# Fitting a minibinder to a bacterial cupin

A phenylalanine lies on a strand of our target, a bacterial cupin type-2 domain-containing protein, with four binder side chains gathered around it. Beside it stretches a hydrophobic surface bordered by charged residues. Our 92-residue minibinder covers this site with its second and third helices and a trailing loop.

Target sequence: MGDTSVKKVESRHSPKGEMGQKYLASGVRLSMRLWEDEPPGEPAPATARDYETVGFVLKGRAELHLEGQVILLNPGDSWLVPRGSSHTYKVLETFSAVEATSPPAAVHGRDEGKDAGTKPPAKA

Starting binder: GFMRRMEEIRQEYRPRFVAVAVEGGMSRKRARRMFERMFNAFAVLAMSMMAEAESPKDEREVEDMLELMMAVMVGALQDMKDKGNDIFNDNS

In silico complex, binder last:
Amino acid sequence: MGDTSVKKVESRHSPKGEMGQKYLASGVRLSMRLWEDEPPGEPAPATARDYETVGFVLKGRAELHLEGQVILLNPGDSWLVPRGSSHTYKVLETFSAVEATSPPAAVHGRDEGKDAGTKPPAKA
Amino acid sequence: GFMRRMEEIRQEYRPRFVAVAVEGGMSRKRARRMFERMFNAFAVLAMSMMAEAESPKDEREVEDMLELMMAVMVGALQDMKDKGNDIFNDNS
Repeated sequence: MGDTSVKKVESRHSPKGEMGQKYLASGVRLSMRLWEDEPPGEPAPATARDYETVGFVLKGRAELHLEGQVILLNPGDSWLVPRGSSHTYKVLETFSAVEATSPPAAVHGRDEGKDAGTKPPAKA
Repeated sequence: GFMRRMEEIRQEYRPRFVAVAVEGGMSRKRARRMFERMFNAFAVLAMSMMAEAESPKDEREVEDMLELMMAVMVGALQDMKDKGNDIFNDNS
């Protein structure tokens, strides 16, 4: 068992439909987030984060709005959001994807510089 | 080195990912392509992290994180299969 085995790896021992937590990991150098069947909707206001993100689309379709460009994300696509770039997403079809971020998204208030009151902060 | 370790992780997790995908109804060709595209995307992040590594401990952490990313991805696919998710349908 390696250092990365601290998370749940046996899904058959967990309640069905609540496996999102099993797909989240956090370490010193990165964290992972899961988009779970996010419905179509309007994008949140654009944001810039103090980390970079690599994502991979499992299902659905979304637009990545990145530094004024609109990039279509389809199943099997990957994307990169550079650290500090202005970006947001518009979900077009119920969207599932996995993201890895480096450094970890919530460390040292990296998400605190935004007005996150009513917005889904994990999306951007 | 790191390139060898990345290939070891790819070889270990590709059959696991493909088996889950195929069991869920995805063609083997599509499953393999999805895995390779996903693996390559996250390997780019791991290479970026490795470029900043300053010690053998840091290097091991990056390797462990790539493996963790692959384990998390297989688990996500397994969960989607168990829920009857339509990701396995030939539709895109």

Every structure and effect here comes from computational prediction, with nothing measured.

That phenylalanine is the target's Phe56, and its binder neighbors are Met34, Arg37, Met38 and Phe42. Each mutant is built on and compared with the template, the best design so far. Swaps are always in the binder.

## D79Y

Asp79, on helix 3, has no lasting contact with the target. Predicted affinity following D79Y decreases relative to the starting design. Tyr79 lies against the target's Leu34 and Glu36 and hydrogen bonds to the latter, but the binder shifts and its Arg37 loses a hydrogen bond to the target's Gly76 backbone. Accommodating the ring may cost more than it returns.

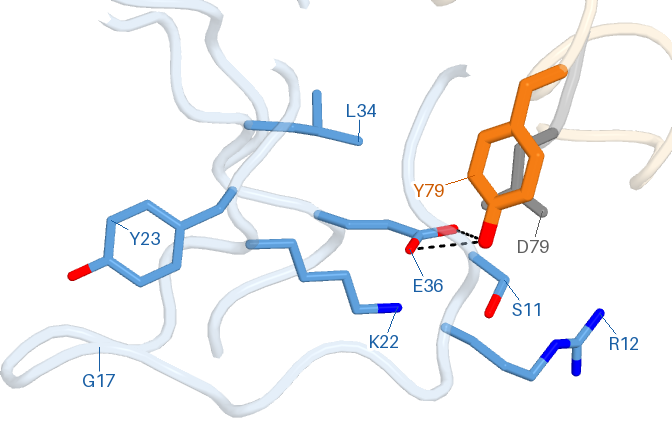
D79Y near target Leu34 and Glu36, with the old side chain gray, the new one orange and target residues blue. The close-ups each come from a single predicted structure, whose polar contacts are dashed; a bond that most other predictions lack is treated as absent in the text.

## N85E and D86Q

In the loop, Asn85 grazes the target's Asp37 and Lys59, while Asp86 just reaches Lys59. Together, the swaps yield a binder predicted to match the template. Glu85 forms a salt bridge with Lys59 but sits near the negative Asp37, and Gln86 stays marginal. The binder also shifts, losing Arg37's hydrogen bond and salt bridge, so gains and losses may cancel.

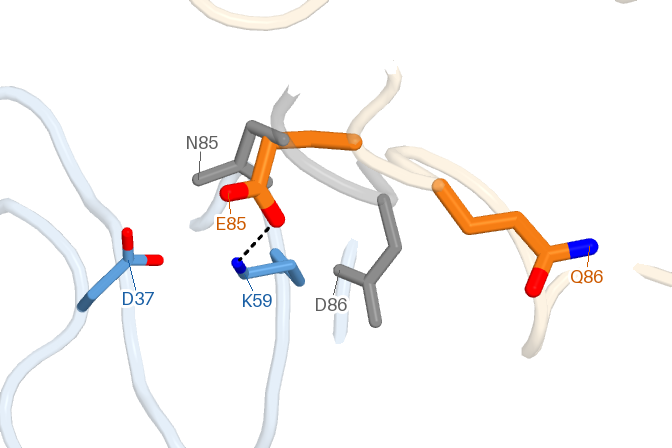
N85E and D86Q beside target Asp37 and Lys59.

## L45N

Leu45, on helix 2, rests on the target's Glu52, Val54 and Ala100. In this model, L45N appears to leave the binder no better or worse at binding. Asn45 keeps only the Val54 contact, suggesting that this template depends little on the other two.

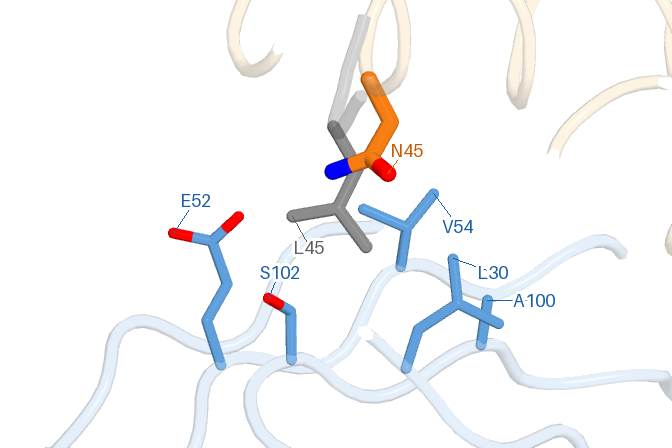
L45N with target Glu52, Val54 and Ala100.

## A76V and I87V

Ala76, on helix 3, makes no consistent contact, while Ile87 in the loop leans on the target's Leu58. When you put both swaps in, predicted affinity rises sharply, and this mutant becomes the template.

Val76 reaches the target's Val98, and Val87 touches its Leu58 and Lys59. The binder's Asn85 gains a hydrogen bond to Lys59, though its Arg37 loses a salt bridge. Val76 plausibly fills a hydrophobic gap, but neither swap can take sole credit.

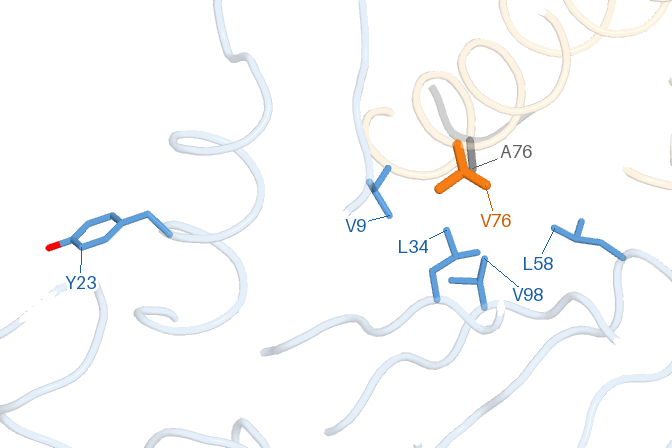
A76V with target Leu34, Leu58 and Val98.

## A41F

Ala41, on helix 2, brushes the target's Val54 and Ser78. Computed affinity following A41F drops far below the template's. Phe41 presses on both, plus Gly55 and Phe56, while the binder's Phe42 loses its hold on the target's Val54 and Ala100. The new ring probably crowds out a better-placed neighbor.

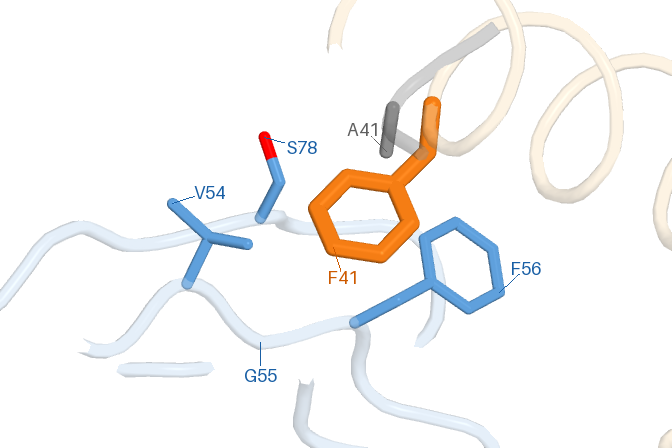
A41F against target Val54, Gly55, Phe56 and Ser78.

## N85D

The loop's Asn85 now hydrogen bonds to the target's Asp37 and Lys59. N85D yields a binder predicted to be tighter, and the swap is carried forward. Asp85 makes a salt bridge with Lys59, which apparently outweighs repulsion from Asp37. Glutamate formed that bridge earlier without a gain, but it is longer and came with a second swap on a different template.

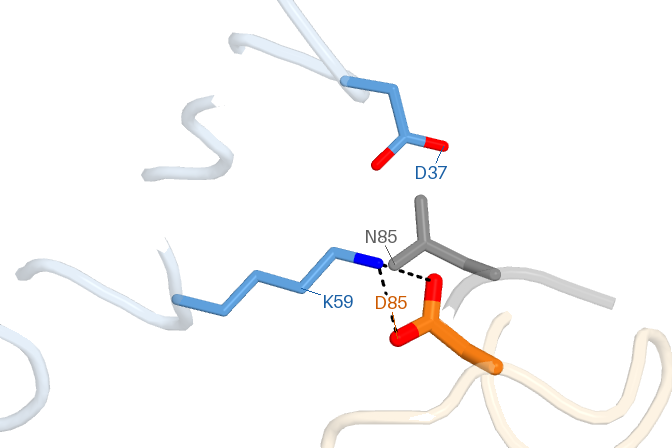
N85D beside target Asp37 and Lys59.

## M80L

Met80, on helix 3, sits against the target's Leu58. In this model, M80L appears to leave binding about where it was, and the template keeps methionine. Leu80 only skims the target's Glu36 and Leu58, the binder shifts, and its Val76 leaves the target's Val98. The contacts don't explain why these losses are tolerated.

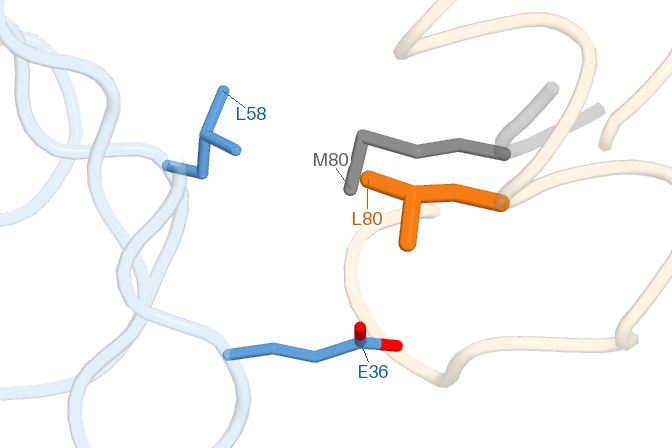
M80L near target Glu36 and Leu58.

## M69F

Met69, in the middle of helix 3, lies on the target's Leu30 and Met32. When you put M69F into the binder, predicted affinity falls steeply. Phe69 keeps both partners and also touches the target's Ala100, so the contacts alone offer no explanation. A rigid ring may fit poorly where flexible methionine can follow the surface.

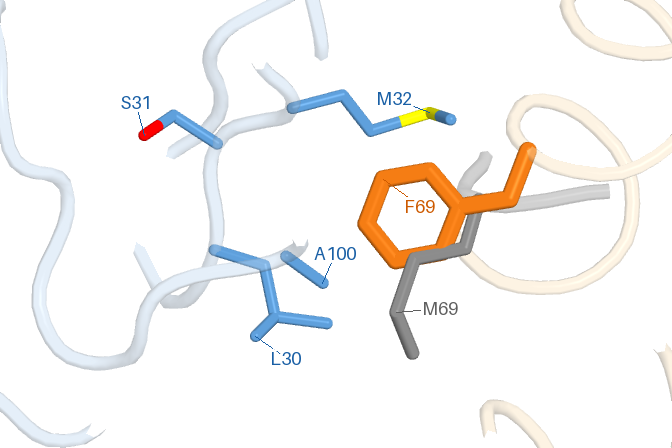
M69F with target Leu30, Met32 and Ala100.

## M65A

One turn earlier, Met65 touches the target's Arg29 and Leu30. Modelled affinity following M65A increases, making this the new template. Ala65 still meets Leu30, and the binder's Met49, Asp58 and Glu61 all gain contact with Arg29. Removing bulk seems to let that arginine settle against the binder's acidic side chains.

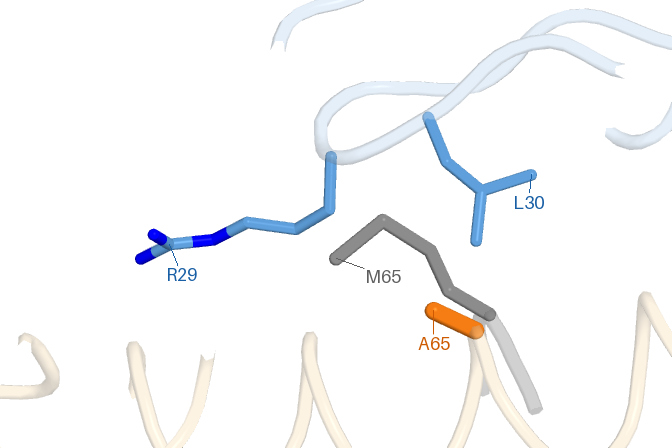
M65A beside target Arg29 and Leu30.

## V87L

In this template, the loop's Val87 rests against the target's Lys59. V87L yields a binder computed to be equivalent, so valine stays. Leu87 only brushes the target's Leu58 and Lys59, while a salt bridge appears elsewhere between the binder's Glu52 and the target's Arg83. Close packing at this loop position may matter little.

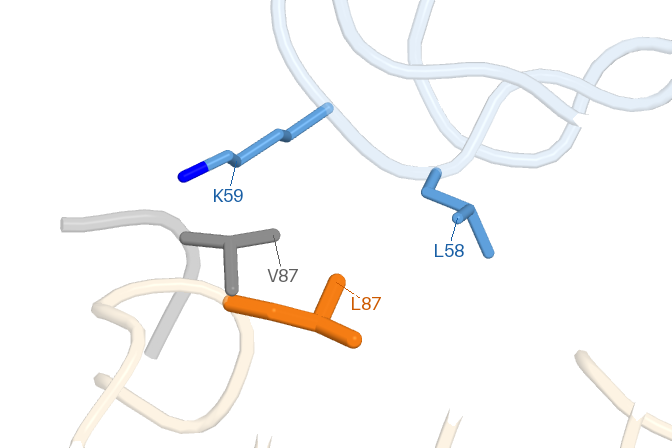
V87L near target Leu58 and Lys59.

## L45F

Back on helix 2, Leu45 now contacts the target's Glu52, Val54, Ala100 and Ser102. In this model, L45F appears to make binding neither better nor worse, and the template stands. Phe45 adds the target's Thr101, but the binder's Ser48 loses a hydrogen bond to Glu52 and its Met49 parts from the target's Arg29. The trade looks roughly even.

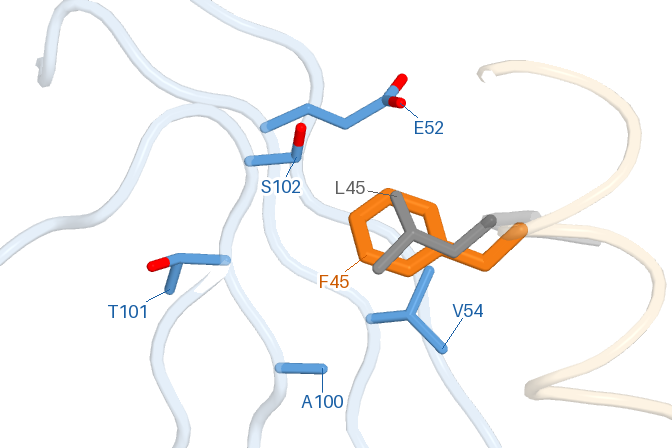
L45F with target Glu52, Val54, Ala100, Thr101 and Ser102.

## L45H and K83H

Leu45 starts with those same partners, and Lys83 on helix 3 forms a salt bridge with the target's Glu36. When you put histidine at both positions, predicted affinity falls. His45 touches the target's Val54 and hydrogen bonds to its Glu52, while His83 has no stable partner. Since position 45 tolerates other swaps, the broken salt bridge is the likelier cause, though neither histidine is tested alone.

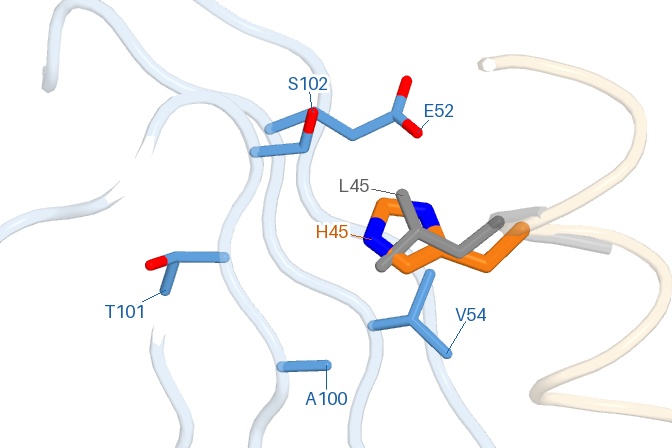
L45H with target Glu52, Val54 and Ala100.

## F42V

Phe42, on helix 2, spans the target's Val54, Phe56, Val98 and Ala100. Predicted affinity following F42V decreases against the template. Val42 scarcely reaches Val54, and the binder shifts. Valine is hydrophobic too, but it seems too short to cover this patch.

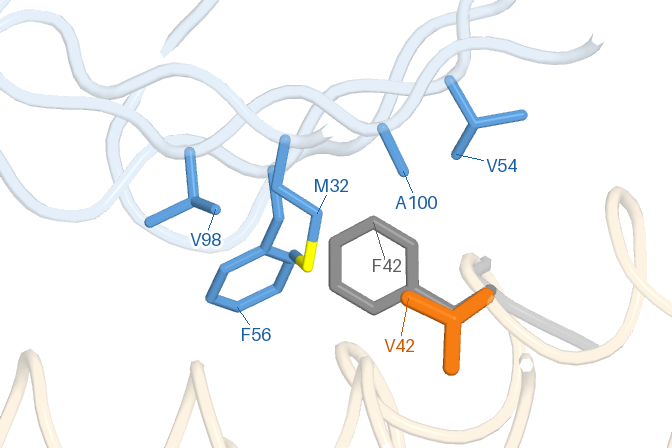
F42V over target Val54, Phe56, Val98 and Ala100.

## V20I and M47E

Neither Val20 on helix 1 nor Met47 on helix 2 makes sustained contact with the target. The two swaps yield a binder expected to be on par with the template, and they are not kept. Both new side chains stay off the interface, which probably explains the result, although the binder's Leu68 picks up the target's Lys7.

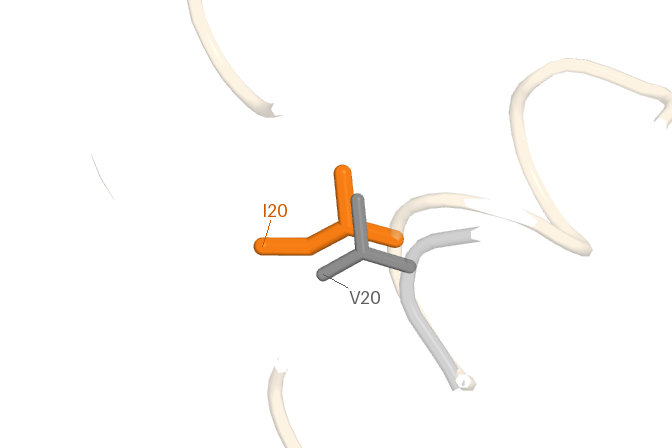
V20I, with no target residue close enough to draw.

## K57R

Lys57, early in helix 3, has no regular partner on the target. In this model, K57R appears to leave binding unchanged, and lysine stays. Arg57 finds no partner either, so keeping the same charge presumably changes little.

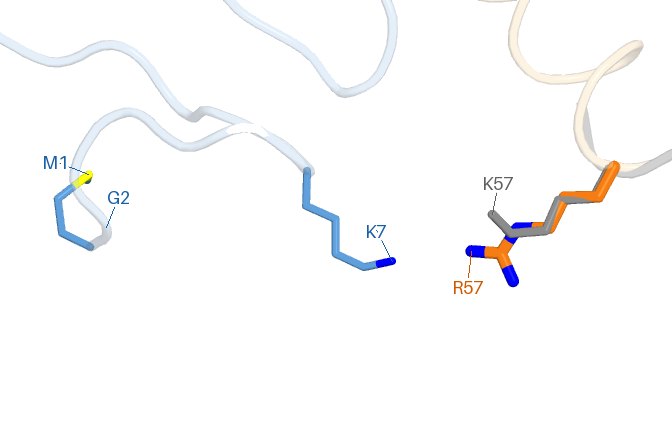
K57R with target Met1, Gly2 and Lys7.

## M38F and E61W

Met38, on helix 2, lies against the target's Phe56, and Glu61 on helix 3 forms a salt bridge with the target's Arg29. When you put both swaps in, computed affinity falls. Phe38 still touches Phe56, and Trp61 touches Arg29 but cannot pair with its charge. The binder shifts, and its Met49 and Ala65 lose the target's Arg29 and Leu30, respectively. Lost charge pairing or bulk at either position could be responsible.

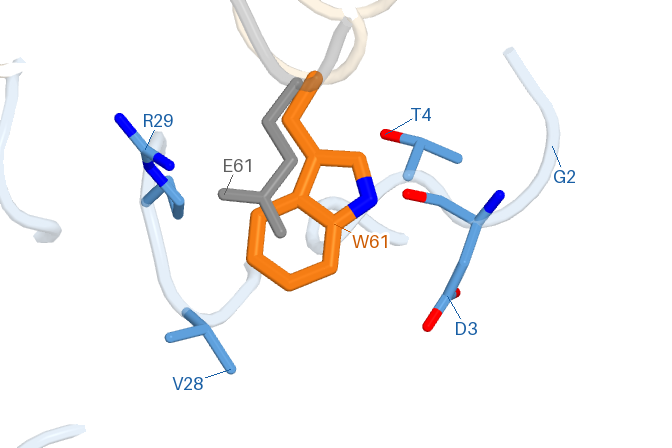
E61W near target Val28 and Arg29.

## What this target wants

The best design carries M65A, A76V, N85D and I87V. Its interface is confidently modelled, and it is predicted to bind far better than the start.

Final binder: GFMRRMEEIRQEYRPRFVAVAVEGGMSRKRARRMFERMFNAFAVLAMSMMAEAESPKDEREVEDALELMMAVMVGVLQDMKDKGDDVFNDNS

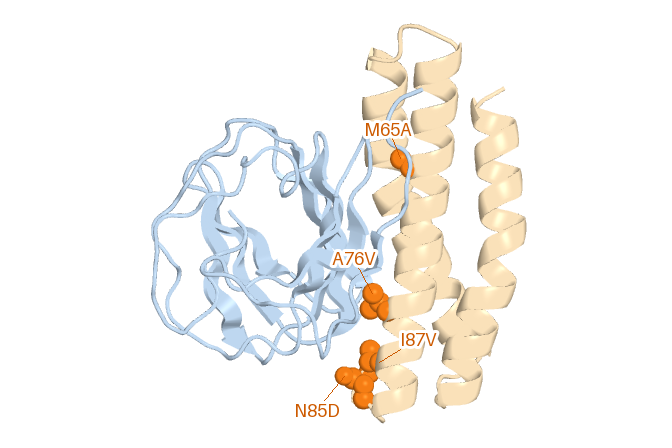
The final complex, with the target pale blue, the binder pale orange and side chains that differ from the start as orange spheres.

The predictions favor a hydrophobic center with carefully sized side chains. The binder's Phe42 covers the patch around the target's Phe56, flexible Met69 lies over the target's Leu30 and Met32, and Val76, introduced together with Val87, reaches the target's Val98. Small alanines suit binder positions 41 and 65, while position 45 accepts leucine, asparagine or phenylalanine.

Around the rim, they favor complementary charges: the binder's Asp85 facing the target's Lys59 and, less certainly, Lys83 facing Glu36 and Asp58 and Glu61 facing Arg29. They argue against shrinking Phe42, against the paired swaps that remove Lys83 or Glu61, and against aromatic rings at binder positions 41, 69 and 79, each of which touches more of the target yet lowers predicted affinity.